The target is IsdG, a heme-degrading monooxygenase from Bacillales. The site is a largely hydrophobic patch formed by strands, helices and loops, with charged side chains around it. The binder is a helical miniprotein of 69 residues. All structures and outcomes here are computer predictions, not laboratory measurements.

Target sequence: MITVTNRMHVKKGMGEKMAPMFTKPGPLQTFEGFHRVEVLVSTQFEDYDEMNVVMYWDNEQSFGAWRESDAFKQAHKRPDGGEPNPDSPMIKSQNIIAKVVAEISK

Starting binder, the first working design: QSPALDFFRQFLEEEELLEDLRIMRDFLNALIRMQEEDPELRASGMPPSAEQNRADVLEAIRALEEEQQ

The two are predicted to dock like this:
């Protein structure tokens, strides 16, 4: 099992409000090897919230099959961009892929 | 009616709805630009559905402004 995490720094107060956008029911749930998406928000930092969108997949191959799918390509077609805003609530975005190598559960 | 606006009304307060939608738009614009400028982020597809979410936010703003005429 692997995790694919997008780790973000966002303006204070926005992480919890935006979280439902990333857990909307949809075609992602039908893909072989998909397990779940969860959104983690930490408010412990003074200058930003940390927001992590975490996906769980069987392996990199199942994740890769989703990224090559027509469903992925449709969801990632760029519309007209609109005007830039220098006061954007997005500060930082980083992608992290990790292997689950040990666990304990109740 | 707008299904996009109905979705956002499920978890946003009406008094701040338009302001929050505009902040979400700006967040998604910045995220999409970061994905375009960083091949590793773009290749990851994370967070999922950024462009579709932006389209939904824009439609929700359009519908809400029409209601407030």
């Amino acid at each position: 099992m692997i995790t694919v995490t997008n780790r973000m720094h966002v303006k204070k107060g926005m992480g919890e409000k935006m979280a439902p956008m990333f857990t909307k029911p949809g075609p992602l749930q039908t893909f072989e090897g998909f397990h779940r998406v969860e959104v983690l928000v930490s408010t412990q930092f003074e200058d930003y919230d940390e927001m992590n969108v975490v996906m769980y997949w069987d392996n990199e191959q199942s994740f890769g099959a989703w990224r090559e799918s027509d469903a992925f390509k449709q969801a990632h077609k760029r519309p007209d961009g609109g005007e830039p805003n220098p006061d954007s609530p997005m500060i930082k975005s980083q992608n992290i892929i990790a292997k689950v190598v040990a666990e304990i559960s109740k | 009616q707008s299904p996009a606006l109905d979705f956002f009304r499920q978890f946003l307060e009406e008094e701040e709805l338009l302001e929050d939608l505009r902040i979400m738009r700006d967040f998604l614009n910045a995220l999409i630009r970061m994905q375009e400028e960083d091949p590793e982020l773009r290749a990851s597809g994370m967070p999922p559905s950024a462009e579709q979410n932006r389209a939904d936010v824009l439609e929700a703003i359009r519908a809400l402004e029409e209601e407030q005429q």

The first candidate carries Q35E, in the binder's second helix, where the glutamine has no steady contact with the target. If built, would it outbind the working design?

Result: Probably not; they are predicted to be even. The glutamate only grazes target N6, which may leave its charge little to do. Q35 stays.

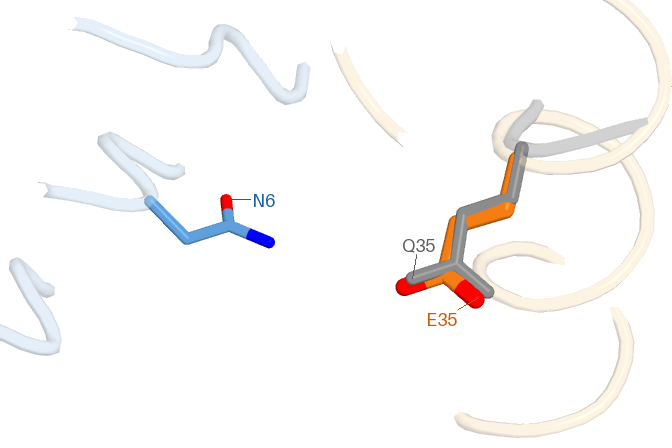
Q35E beside target N6, with the old side chain gray, the new one orange and target residues blue. The close-ups each come from a single predicted structure, whose polar contacts are dashed; the discussion ignores those that don't recur across predictions.

Binder F11, in the first helix, rests on target P20. Does F11L weaken the interaction?

Result: No, the modelled interaction is essentially unaffected. Leucine also rests on P20, so a smaller hydrophobic side chain seems to suffice. F11 is kept.

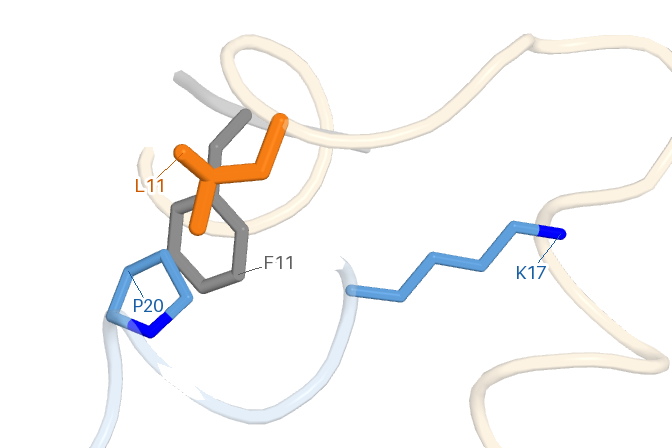
F11L with target K17 and P20.

The next candidate pairs L41T with P47N. Binder L41, in the third helix, brushes target N6 and S93 to N95, while P47, in the following loop, lies against target N6, M8, F22 and V53. Is the pair a gain or a loss?

Result: Seemingly a wash for predicted binding. T41 hydrogen-bonds through its backbone to target N95, and N47 lies against target L28 and W66. New contacts may offset lost ones, but the mutations cannot be judged separately. Neither is kept.

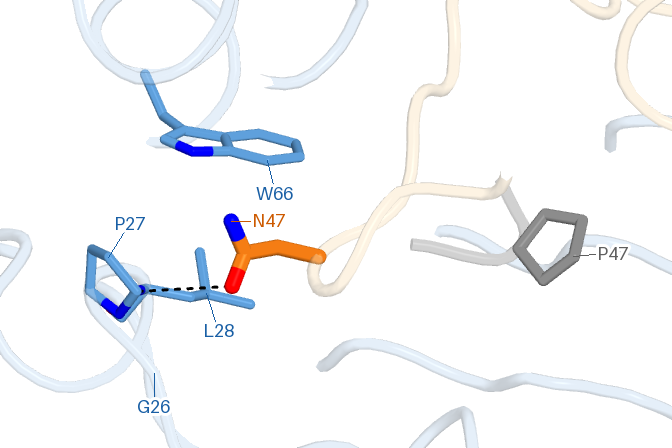
P47N with target G26, P27, L28 and W66, the old binder overlaid on the new pose.

Binder L12, in the loop after the first helix, just reaches target K17. Does the L12W candidate bind more tightly than the working design?

Result: No, about as tightly, by prediction. Tryptophan leans on K17 and hydrogen-bonds to its backbone, but binder M24 loses touch with that lysine, perhaps cancelling the benefit. L12 stays.

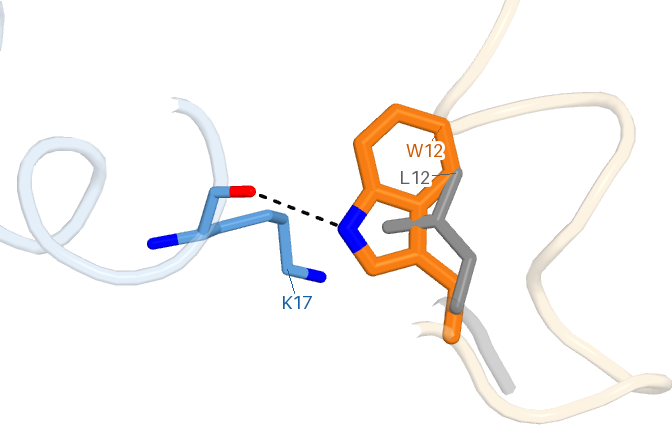
L12W with target K17.

Binder M34, in the second helix, sits against target M90 and K92, while E66, in the fourth, makes no lasting contact. True or false: M34E and E66A together change binding very little?

Result: False; predicted binding improves. E34 touches target I91 and hydrogen-bonds to target S93, including its backbone, while A66 stays clear of the target. Satisfying polar groups along this strand is a plausible reason, though neither mutation is tested alone. Both enter the working design.

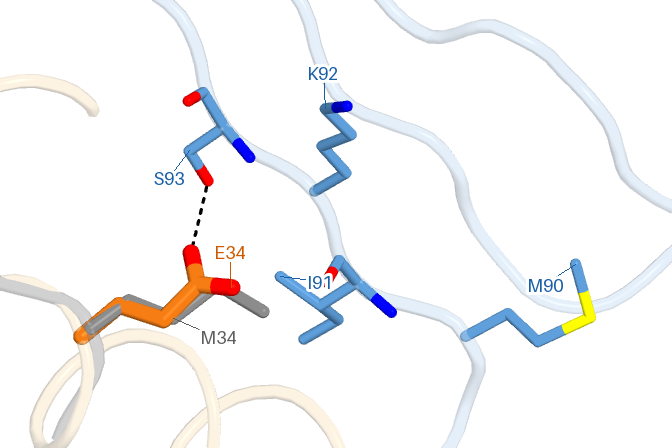
M34E with target M90, I91, K92 and S93.

Binder D26, in the second helix, touches and hydrogen-bonds to target N85. In which direction does D26I push binding?

Result: Downward, in the prediction. Isoleucine meets target N85, D87 and S88, but its side chain cannot hydrogen-bond, and this polar loop probably suits a polar partner. D26 stays.

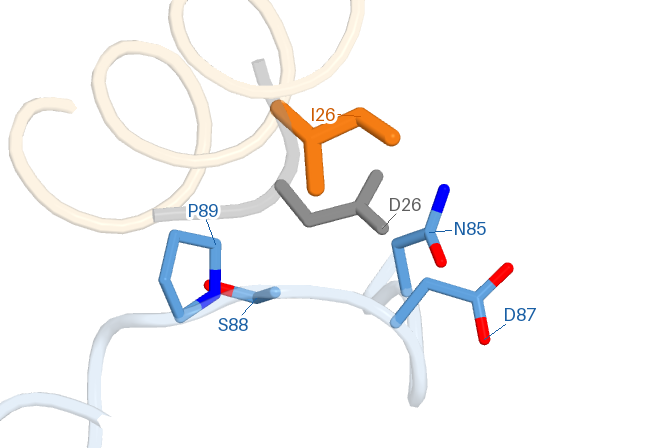
D26I with target N85, D87, S88 and P89.

Binder F8, in the first helix, presses on target M21. Would a candidate with F8M beat the working design?

Result: Probably not; it is expected to fall short. The new methionine finds no steady contact, suggesting that a flexible chain holds target M21 less well than a broad, rigid ring. F8 is retained.

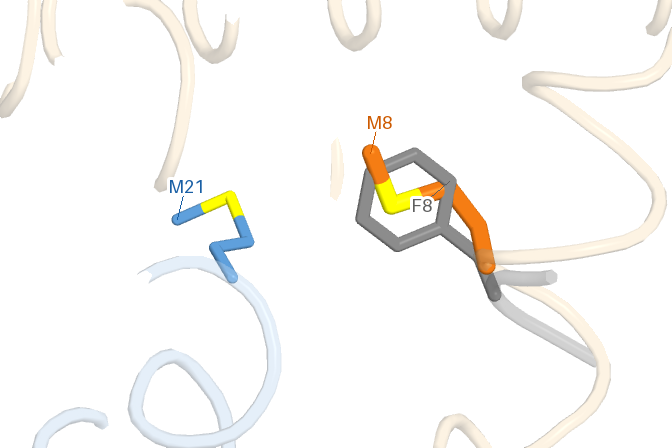
F8M with target M21.

Binder I32, in the second helix, now only skims target R78. Does I32F weaken the interaction?

Result: No, computed binding is about the same. The ring makes no consistent contact with the target, so the extra bulk apparently goes unused. I32 stays.

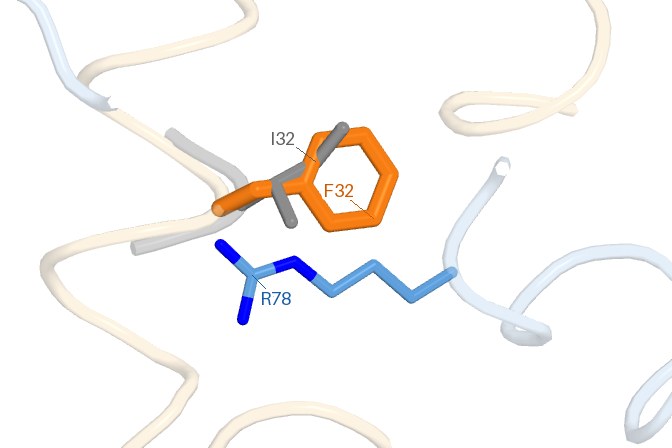
I32F with target R78.

Binder P48, in the loop before the fourth helix, nestles against target M55 and W66. Would you call P48Y a gain or a loss?

Result: Seemingly a gain in predicted binding. Tyrosine lies against target K24 instead, while binder L31 gains contact with target M8, and binder L41 with target Q94. An aromatic ring suits the hydrocarbon stem of a lysine, and removing a proline may also let the loop settle differently. P48Y joins the working design.

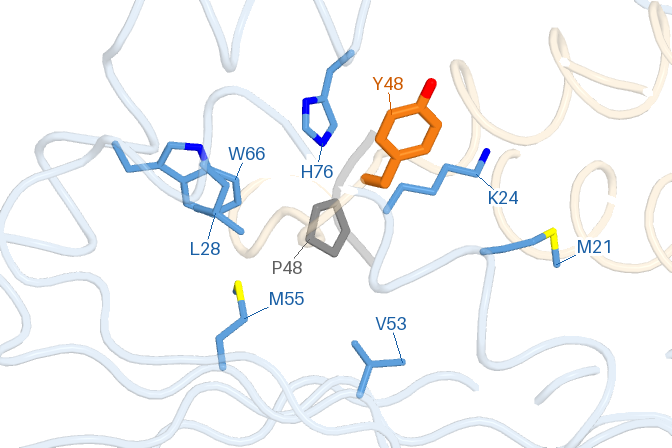
P48Y with target M21, K24, L28, V53, M55, W66 and H76.

Next door, binder P47 now rests on target V37, V53 and M55. Does adding P47Y make binding tighter?

Result: No, it is modelled as just as tight. Tyrosine spreads over target T23, K24, L28, Q29, F34, V37 and M55 and hydrogen-bonds to the backbone of target K24 and G26. Meanwhile binder E34 loses its bonds to the backbone of target I91 and K92, which may offset the gain. P47 stays.

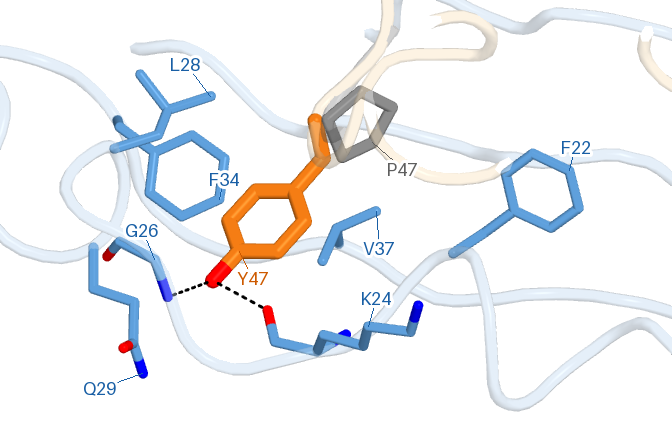
P47Y with target F22, K24, G26, L28, Q29, F34 and V37.

In the working design, binder E34 touches target I91 and hydrogen-bonds to the backbone from I91 to S93, as well as to the S93 side chain. True or false: E34T changes binding very little?

Result: False; binding is predicted to improve. Threonine keeps the bond to the I91 backbone and fits against target M90 and I91, while binder R33 gains a hold on target P86 and S88. A short side chain with both a hydroxyl and a methyl plausibly suits this mix of backbone and hydrophobic groups. The working design takes T34.

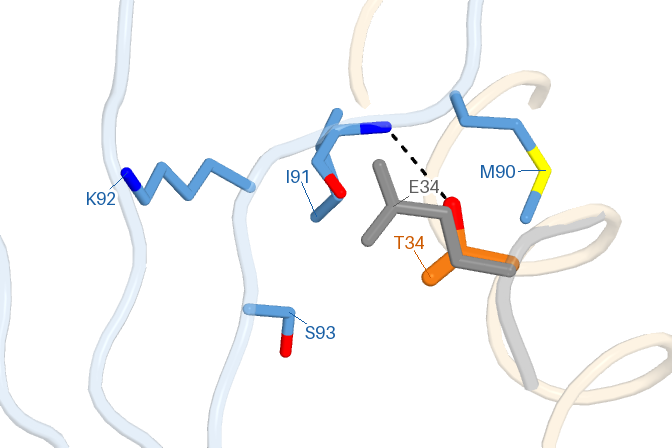
E34T with target M90, I91, K92 and S93.

Binder F8 still presses on target M21. Which way does F8Y move binding?

Result: Nowhere; predicted binding stays put. Tyrosine preserves the M21 contact that methionine lost, supporting the idea that the ring is what matters. F8 remains.

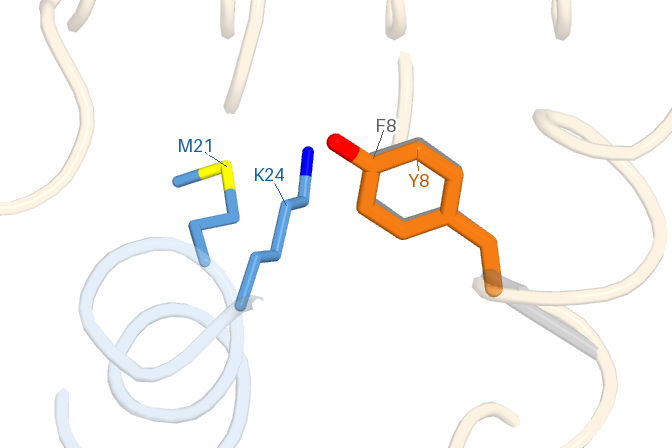
F8Y with target M21 and K24.

Binder S49, just before the fourth helix, touches target A75 and H76 and hydrogen-bonds to the A75 backbone. Were the S49L candidate built, would it beat the working design?

Result: Probably not; it is predicted to fall far short. Leucine lies against target M55 instead, the binder shifts, and its F7 and F8 lose target P20 and M21. Trading a small hydrogen-bonding group for hydrophobic bulk likely unseats the loop. S49 stays.

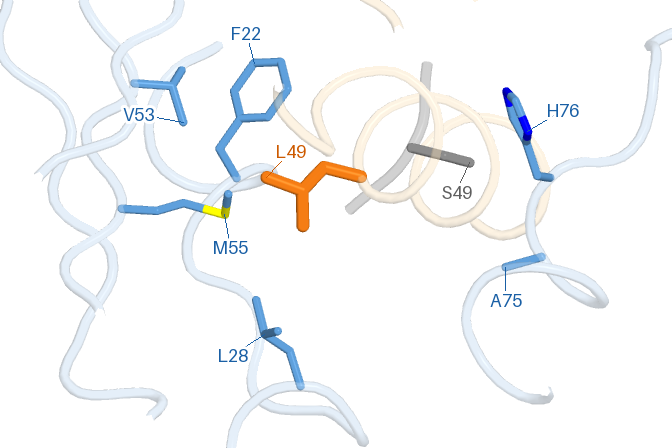
S49L with target F22, L28, V53, M55, A75 and H76.

Binder S44, in the third helix, touches target N95 and hydrogen-bonds to target N6 and N95. Does S44D weaken the interaction?

Result: Yes, the modelled interaction weakens. Aspartate still touches N95, but the hydrogen bonds are gone. Serine can both donate and accept, whereas the larger, charged carboxylate only accepts, which may explain the poorer fit. S44 is kept.

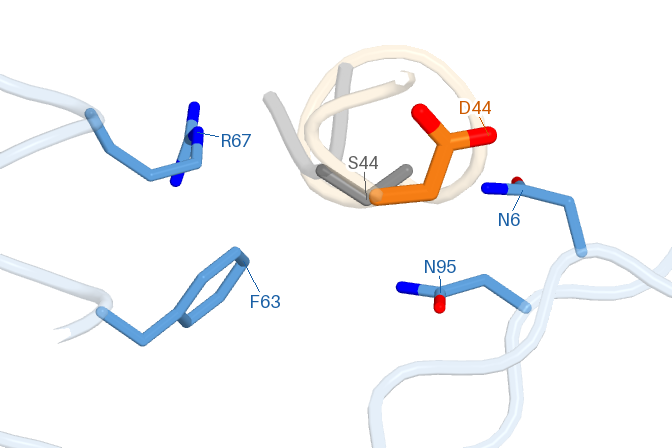
S44D with target N6, F63, R67 and N95.

Binder R54, in the fourth helix, makes only glancing contact with target G82. Is R54P a gain or a loss?

Result: Seemingly a large loss in predicted binding. Proline meets target A75 and P79, but the binder is repositioned, and its D20 and M24 leave target M14. Proline lacks the backbone NH that helices rely on, so a distorted helix is a likely cause. R54 stays.

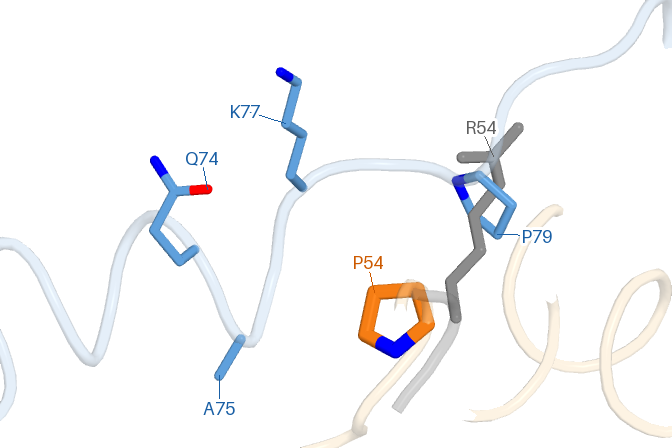
R54P with target Q74, A75, K77 and P79, the old binder overlaid on the new pose.

Binder L12 now sits against target K17. Does the L12F candidate bind more tightly than the working design?

Result: No, far less tightly, according to the prediction. Phenylalanine still touches K17, while binder I23 loses target K11 and binder M24 loses target M14 and K17. The contacts do not explain so large a drop, and bulk alone is a doubtful cause, since tryptophan was tolerated in an earlier design. L12 stays.

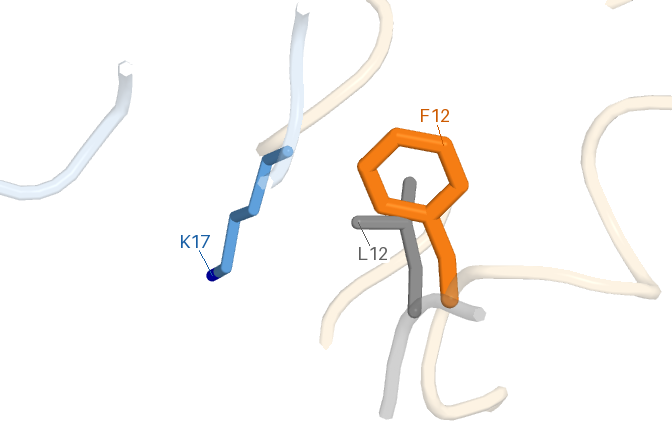
L12F with target K17.

The best design overall differs from the start by M34T, P48Y and E66A. It is predicted to bind far better, with a confidently modelled interface.

Final binder: QSPALDFFRQFLEEEELLEDLRIMRDFLNALIRTQEEDPELRASGMPYSAEQNRADVLEAIRALEAEQQ

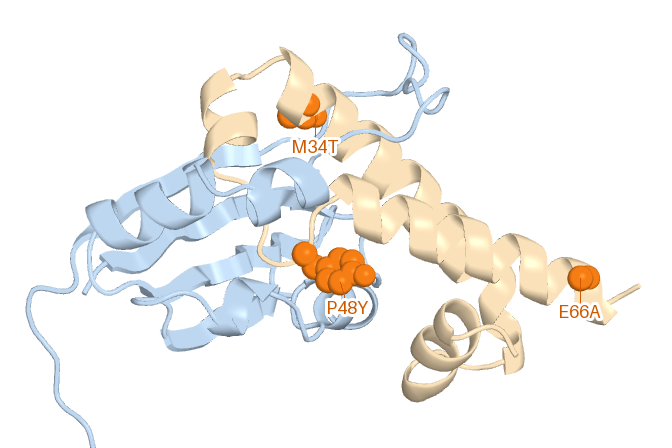
The whole final complex, target pale blue and binder pale orange, with side chains that differ from the start as orange spheres.

For this target, the predictions favor a hydrophobic center ringed by well-placed polar groups. Binder M24, F27, L28 and L31 cover target M8, V10, M14, M18, M21 and I91, while binder M46 and P47 lie against target F22 and V53. At the rim, binder E16 and D20 form salt bridges with target K17, binder E36 with target R78, and binder D56 with target K24.

Among the binder positions varied, the predictions favor an aromatic ring at 8 against target M21, tyrosine at 48 against target K24, and threonine at 34 beside target M90 and I91. They also favor serine at 44, bonding to target N6 and N95, serine at 49, bonding to the target A75 backbone, and aspartate over isoleucine at 26. Positions 11, 32, 35 and 47 tolerate the replacements tried, without predicted benefit. The changes to avoid most, by these predictions, are leucine at 49, proline at 54 and phenylalanine at 12, followed by methionine at 8, isoleucine at 26 and aspartate at 44.